User: The target is the SCP2 sterol-binding domain-containing protein from a Hydrogenedentes bacterium.

Target sequence: MTSSVGEFLDLLPRSIDPAMSANVSAVFQFVEERNDGVAVWSVTIADGAVDVARGRGANSDIALTASREAWSAMLSGELDAREAILIGKLKLEGDVTLVMQLQRIFRL

Starting binder: MAELSEKEREFVRLLRSRASVGEVLEFLEENFSEEEREEILESGGIIAAALAQQARRQGDSDGEAYFRRVFRELFRELRRLRQ

The two are predicted to dock like this:
Amino acid sequence: MTSSVGEFLDLLPRSIDPAMSANVSAVFQFVEERNDGVAVWSVTIADGAVDVARGRGANSDIALTASREAWSAMLSGELDAREAILIGKLKLEGDVTLVMQLQRIFRL
Amino acid sequence: MAELSEKEREFVRLLRSRASVGEVLEFLEENFSEEEREEILESGGIIAAALAQQARRQGDSDGEAYFRRVFRELFRELRRLRQ
Repeated sequence: MTSSVGEFLDLLPRSIDPAMSANVSAVFQFVEERNDGVAVWSVTIADGAVDVARGRGANSDIALTASREAWSAMLSGELDAREAILIGKLKLEGDVTLVMQLQRIFRL
Repeated sequence: MAELSEKEREFVRLLRSRASVGEVLEFLEENFSEEEREEILESGGIIAAALAQQARRQGDSDGEAYFRRVFRELFRELRRLRQ
């Protein structure tokens, strides 16, 4: 069974709007919590280019952490991301100003 | 990054300084056009939720309450626009 967040991120380089990512220079870390571990993707956006790598990078500007179930619900539209943040199902750590750009780039 | 405008940066600064909700709403009304209002209210809600979560994790109940109130007021404004 593949992760819905992993599938979303694997498609991101082909689906991202270069105009929305122009002049963006940031590293986003997506963390999926599981019963016995975590899965991590590091998404580097630089000058309209997107690189998705498995694993923790050396740095991240913001990290987004949720369970597999919460990620699936958010990506399907069943769970509102703002609600998920408030009730603790989506944890944000890092530079909160990137949240505005997160919405524009990733459409969550 | 799609750069934040100076007014967007100032909006975040007002929230971090815990300006009154009235000041926050007035700033949005004075500095964002009607065309910009829906997006800034949505983005502001996300930021307020994030700051509330951060305050909660730090044991800062006053901060959590403040940012949750900001969230509620921005959401109320967003609903008013979409009616």

All structures here are computed, so every effect on binding is a prediction rather than a measurement.

The first mutant combines M1W and R57M. The binder's Met1 hydrogen-bonds to target Asn23, backbone to backbone, while Arg57 rests on target Lys91 and bonds to Leu92's backbone. Is predicted binding stronger or weaker?

Advisor: Neither, it is about on par with the start, which remains the current lead. Trp1 lies against target Met20, Phe28 and Ile105, among others, while Met57 has no lasting contact. A gain and a loss may cancel.

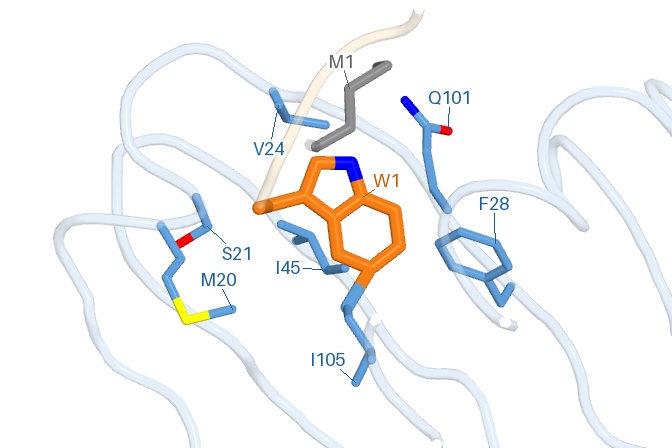
M1W by target Met20, Phe28 and Ile105, with the old binder overlaid on the new pose: old side chain gray, new orange, target residues blue. Only one of the repeated predictions is pictured each time, with dashes for its possible hydrogen bonds; only those that persist from model to model count as bonds in the text.

User: The binder's Leu4 packs against target Thr97 and Met100. Is L4P a predicted gain, loss or neutral change?

Advisor: Neutral. Pro4 meets target Gln101 instead, so this loop position seems adaptable.

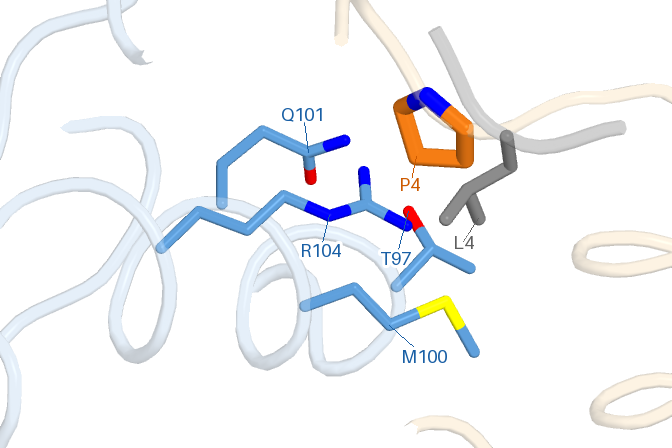
L4P with target Thr97, Met100 and Gln101.

User: What happens to predicted affinity with E3R and L4E? Binder Glu3 grazes target Gln101, and Leu4 has its Thr97 and Met100 contacts.

Advisor: It holds steady. Arg3 leans on target Asn23 and forms a backbone hydrogen bond with it, while Glu4 only brushes Met100. Leu4's packing looks dispensable, unless Arg3 compensates.

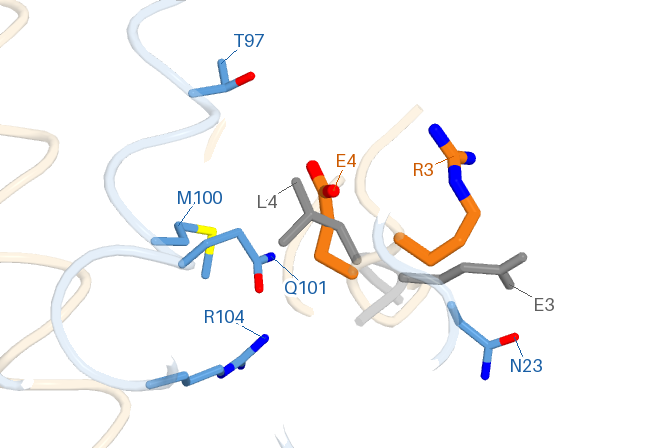
L4E and E3R with target Asn23, Thr97 and Met100.

User: Binder Glu39 forms a salt bridge with target Arg104, and Arg57 holds Lys91 and Leu92. Are E39N and R57A expected to weaken the interaction?

Advisor: No, it is essentially unaffected in the prediction. Asn39 hardly reaches the target and Ala57 loses contact. Neither original side chain seems essential, perhaps because exposed polar contacts compete with water.

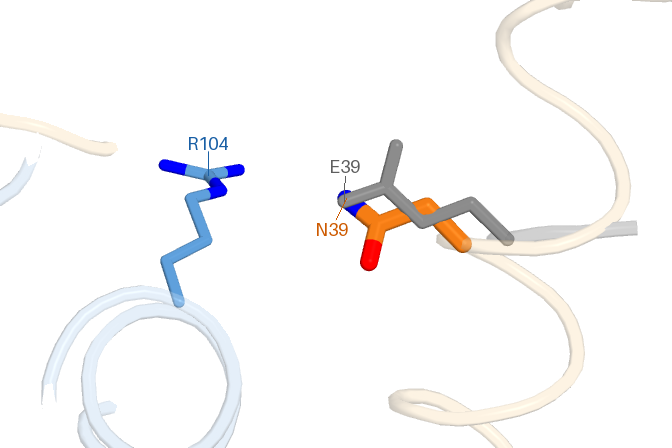
E39N with target Arg104.

User: Binder Ala2 bonds through its backbone to target Gln101, which Glu3 skims. Do A2Q and E3D bring stronger predicted binding?

Advisor: No, it matches the current lead. Both new residues only graze the target around Asn23, Val24 and Gln101, suggesting that the binder's tail is loosely held.

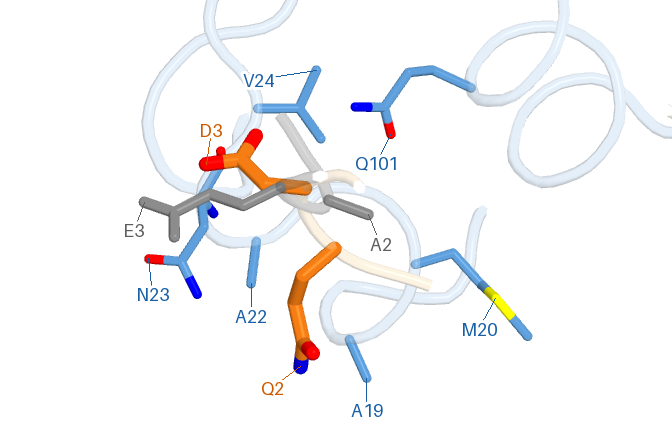
A2Q and E3D with target Asn23, Val24 and Gln101.

User: Would G45A and F67V strengthen the modelled grip? Binder Gly45 scarcely meets target Arg82, and Phe67 has no regular target contact.

Advisor: No, it stays roughly where it was. Ala45 still only brushes that arginine, probably being too short to do more, and Val67 stays off the interface.

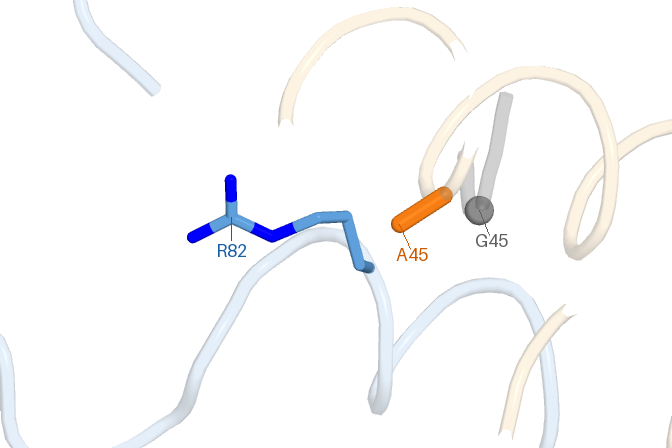
G45A with target Arg82.

User: Next are M1I and E42Q. Binder Met1 has its backbone bond to target Asn23, and Glu42 hydrogen-bonds to target Gln103. Stronger or weaker in the prediction?

Advisor: About on par. Ile1 moves the backbone bond to target Ser25 and touches Leu98 and Gln101, while Gln42 rests on Gln103 without the hydrogen bond. These look like even trades.

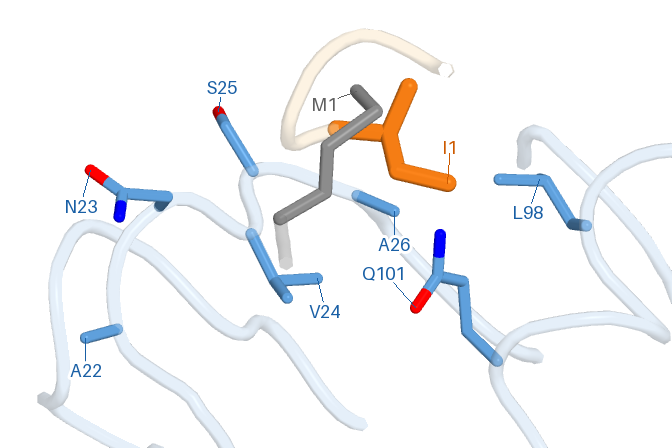
M1I with target Ser25, Leu98 and Gln101.

User: Binder Ile40 lightly touches target Met100. How would you label I40V: gain, loss or neutral?

Advisor: Neutral, as computed. The shorter valine loses that contact, which was probably too faint to matter.

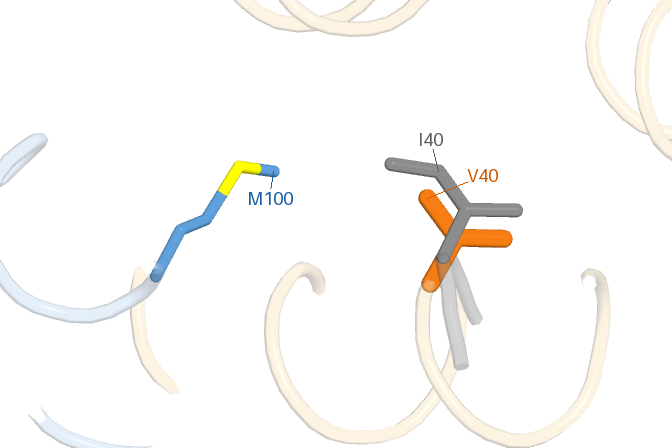
I40V with target Met100.

User: What do S20P and A50G do to predicted affinity? Binder Ser20 sits in a loop with no steady target contact, and Ala50, in the third helix, packs against target Val96.

Advisor: Affinity is predicted to rise, and this mutant becomes the current lead. Pro20 stays off the target, and Gly50 only skims target Ile85, Leu92 and Val96. Elsewhere, binder Arg16 gains a salt bridge to target Asp95 and Ile40 settles on Met100, though Ser43 loses its bond to Gln103. Glycine may let the helix seat differently, or proline may stiffen the loop; their contributions cannot be separated.

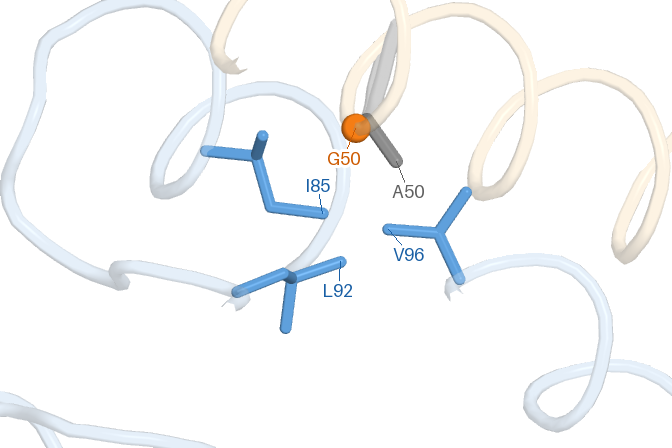
A50G with target Ile85, Leu92 and Val96.

User: In this lead, binder Ala2 touches target Met20, and Phe75 lies on target Arg82. Do A2M and F75Y weaken the predicted interaction?

Advisor: No, it is essentially unchanged. Met2 reaches target Gln101, Arg104 and Ile105, while Tyr75 largely slips off the arginine, so the effects may offset each other.

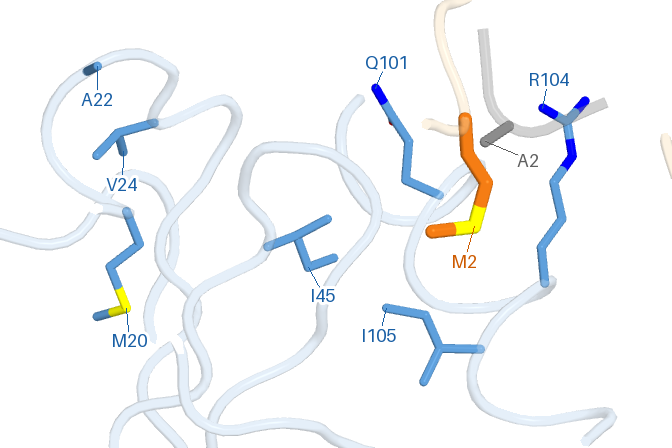
A2M with target Gln101, Arg104 and Ile105.

User: Binder Gly50 just brushes target Ile85, Leu92 and Val96. Does G50K bring about stronger predicted binding?

Advisor: No, binding is predicted to weaken, so glycine stays. Lys50 packs against target Leu92, Val96 and Val99 and bonds to Gly94's backbone, but binder Phe11 loses target Met100 and Val12 loses Thr97. A long, charged side chain in this hydrophobic spot probably pays to shed water and nudges the binder out of place.

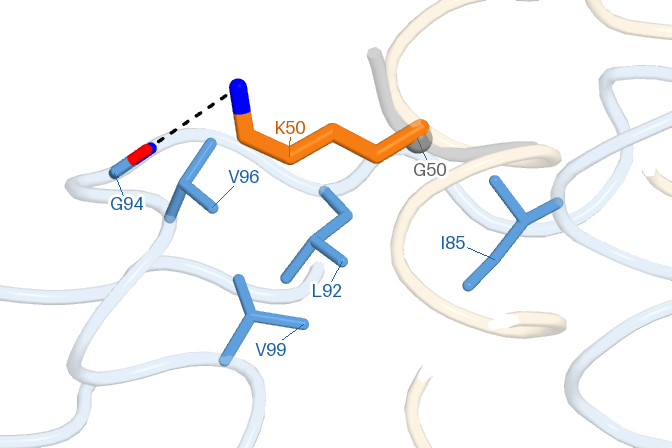
G50K with target Leu92, Gly94, Val96 and Val99.

User: Would S43T with Q54D strengthen the modelled grip? Binder Ser43 sits against target Met100, while Gln54 bonds to target Gly94's backbone and touches Val96.

Advisor: No, the modelled grip weakens. Thr43 keeps Met100 and adds Gln103, but Asp54 loses contact and binder Arg57 comes off target Lys91. Aspartate is shorter than glutamine and cannot donate a hydrogen bond to a backbone carbonyl, which may explain it, although threonine could share the blame.

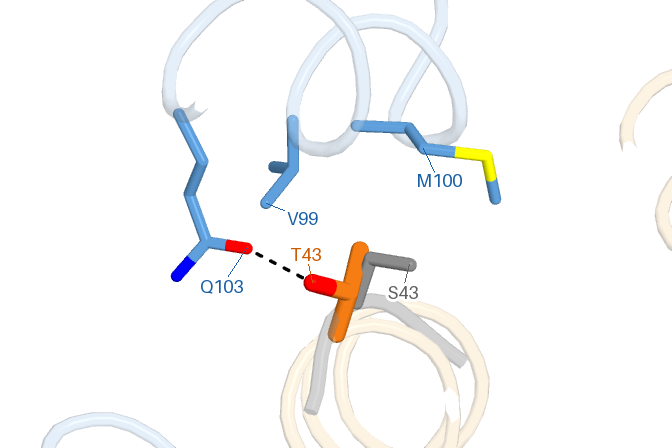
S43T with target Val99, Met100 and Gln103.

User: Binder Met1 now grazes target Met20 and Arg104, while Glu8 packs on Met100 and pairs with Arg104. Is the M1E, E8W mutant expected to bind more strongly or more weakly?

Advisor: More weakly, by the prediction. Glu1 takes over the salt bridge and Trp8 still touches target Met100, but binder Phe11 and Ile40 both lose that methionine. The bulky indole may crowd them out, though neither mutation is tested alone.

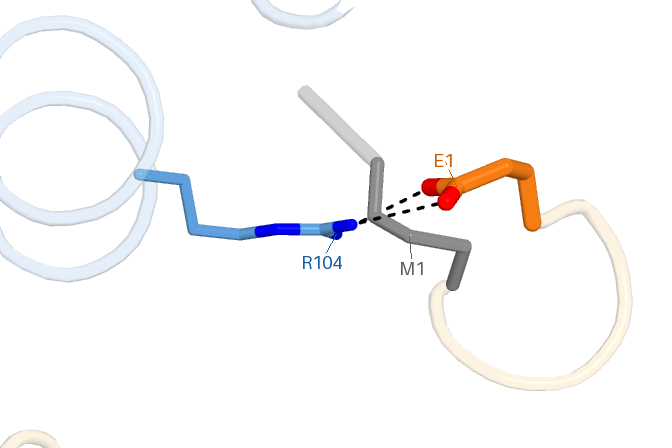
M1E with target Arg104, the old binder overlaid on the new pose.

User: And M1F by itself, replacing that lightly touching methionine: gain, loss or neutral?

Advisor: Neutral in the prediction. Phe1 nestles against target Ile16, Ile45, Gln101 and Ile105. As with tryptophan, extra packing brings no advantage, perhaps because pinning a flexible end has its own cost.

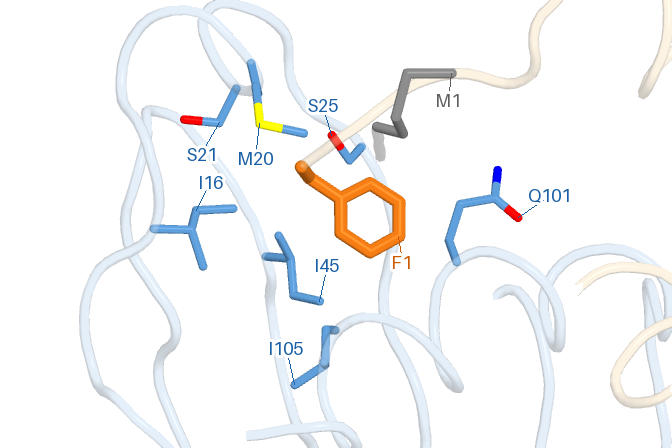
M1F with target Ile16, Ile45, Gln101 and Ile105.

User: Binder Phe11 and Ile40 both pack against target Met100. What happens to computed affinity with F11E and I40P?

Advisor: It falls. Glu11 hardly touches Met100 and Pro40 loses it, although binder Val12 picks it up. The pair removes hydrophobic cover from the methionine, and proline may also disturb the third helix.

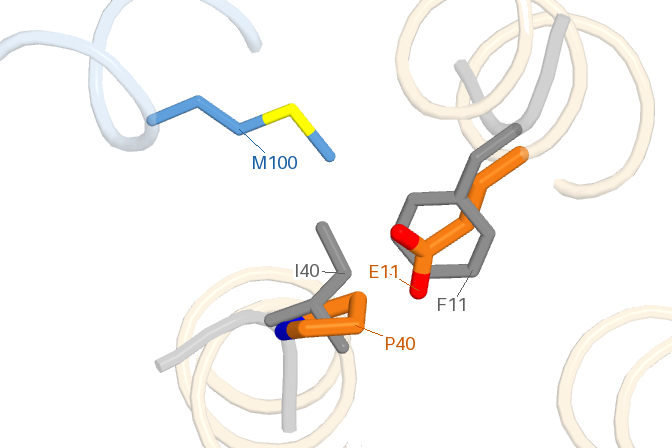
F11E and I40P with target Met100.

User: Binder Arg56 makes only glancing contact with target Leu86. Does R56K weaken the predicted interaction?

Advisor: No, it is essentially unaffected. Lys56 keeps the charge and has no lasting target contact, so the original touch probably contributes little.

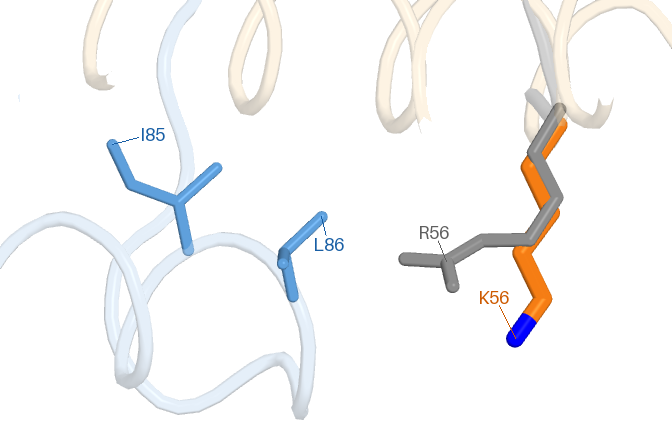
R56K with target Ile85 and Leu86.

User: Binder Val12, in the first helix, rests on target Thr97. Does V12L give stronger predicted binding?

Advisor: Yes, stronger binding is predicted, and this becomes the current lead. Leu12 spans target Thr97 and Met100, while binder Arg16 gains packing on Thr97 and Ile47 on Val99. Leucine's extra reach probably fills a gap, and it also suits a helix better than valine.

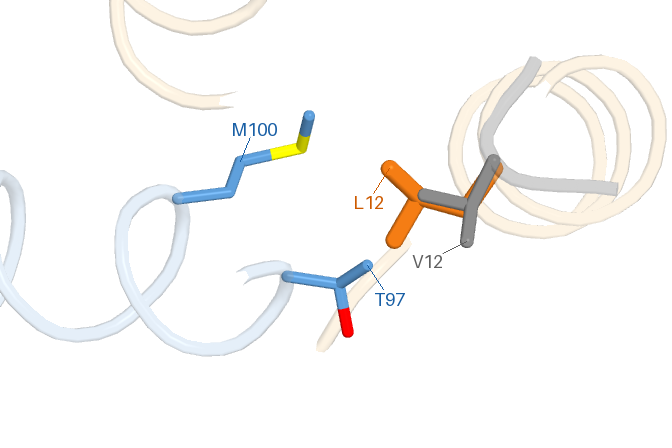
V12L with target Thr97 and Met100.

User: Would M1S and G45T strengthen the modelled grip? Binder Met1 skims target Ala19, Met20, Ala22 and Arg104, and Gly45 barely reaches target Arg82.

Advisor: Yes, the modelled grip strengthens, making this the current lead. Ser1 hydrogen-bonds to target Ala22's backbone, and binder Ala2 regains its bond to Gln101. Thr45 both packs against and hydrogen-bonds to target Arg82, which the earlier alanine could not manage. Either small hydroxyl side chain, or both, could account for the gain.

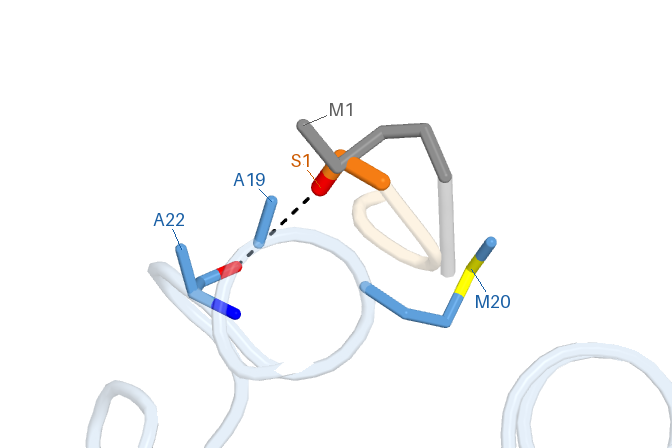
M1S with target Ala19, Met20 and Ala22.

User: Binder Leu12 touches target Thr97 and Met100, and Ser43 also touches Met100. With L12Y and S43L, is predicted binding stronger or weaker?

Advisor: Weaker, so neither is kept. Tyr12 retains only Thr97, and binder Arg16 loses its hold on that residue. Leu43 touches Met100 and Gln103, as threonine did in another weaker mutant. Tyrosine may be too large, or position 43 may need to stay small; these paired mutations leave both possibilities open.

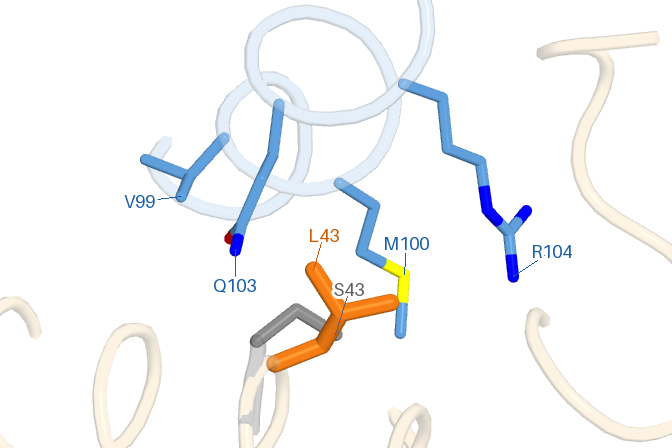
S43L with target Val99, Met100, Gln103 and Arg104.

User: Which design is best overall?

Advisor: The one carrying M1S, V12L, S20P, G45T and A50G. It is predicted to bind far better than the start, with a confidently modelled interface.

Final sequence: SAELSEKEREFLRLLRSRAPVGEVLEFLEENFSEEEREEILESGTIIAAGLAQQARRQGDSDGEAYFRRVFRELFRELRRLRQ

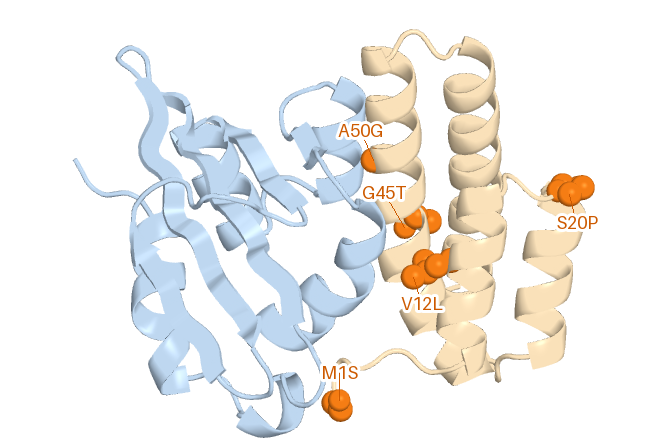
The final complex, target pale blue and binder pale orange, with side chains that differ from the start as orange spheres.

User: What does this target want from a binder?

Advisor: The predictions favor close hydrophobic packing on the target helix bearing Val96, Thr97, Val99 and Met100. Binder Phe11, Leu12, Ile40, Ile46, Ile47 and Leu51 supply it, and leucine at 12 is the one improvement traced to a single mutation. Binder Ala49, Phe71 and Phe75 cover the patch formed by target Arg82, Ile85 and Leu86, though that packing is little tested.

Around this core, the favored design places polar partners. Binder Arg16 pairs with target Asp95, Glu8 with Arg104, and Glu42 and Thr45 with Arg82, while Gln53 and Gln54 bond to the target backbone at Leu90, Leu92 and Gly94. Small residues appear to suit binder positions 43 and 50.

The predictions argue against lysine at 50 and, less certainly because the mutations come in pairs, against large aromatics at 8 or 12, a charge at 11, proline at 40 and aspartate at 54. Hydrophobic bulk on the binder's tail adds contacts without any predicted benefit.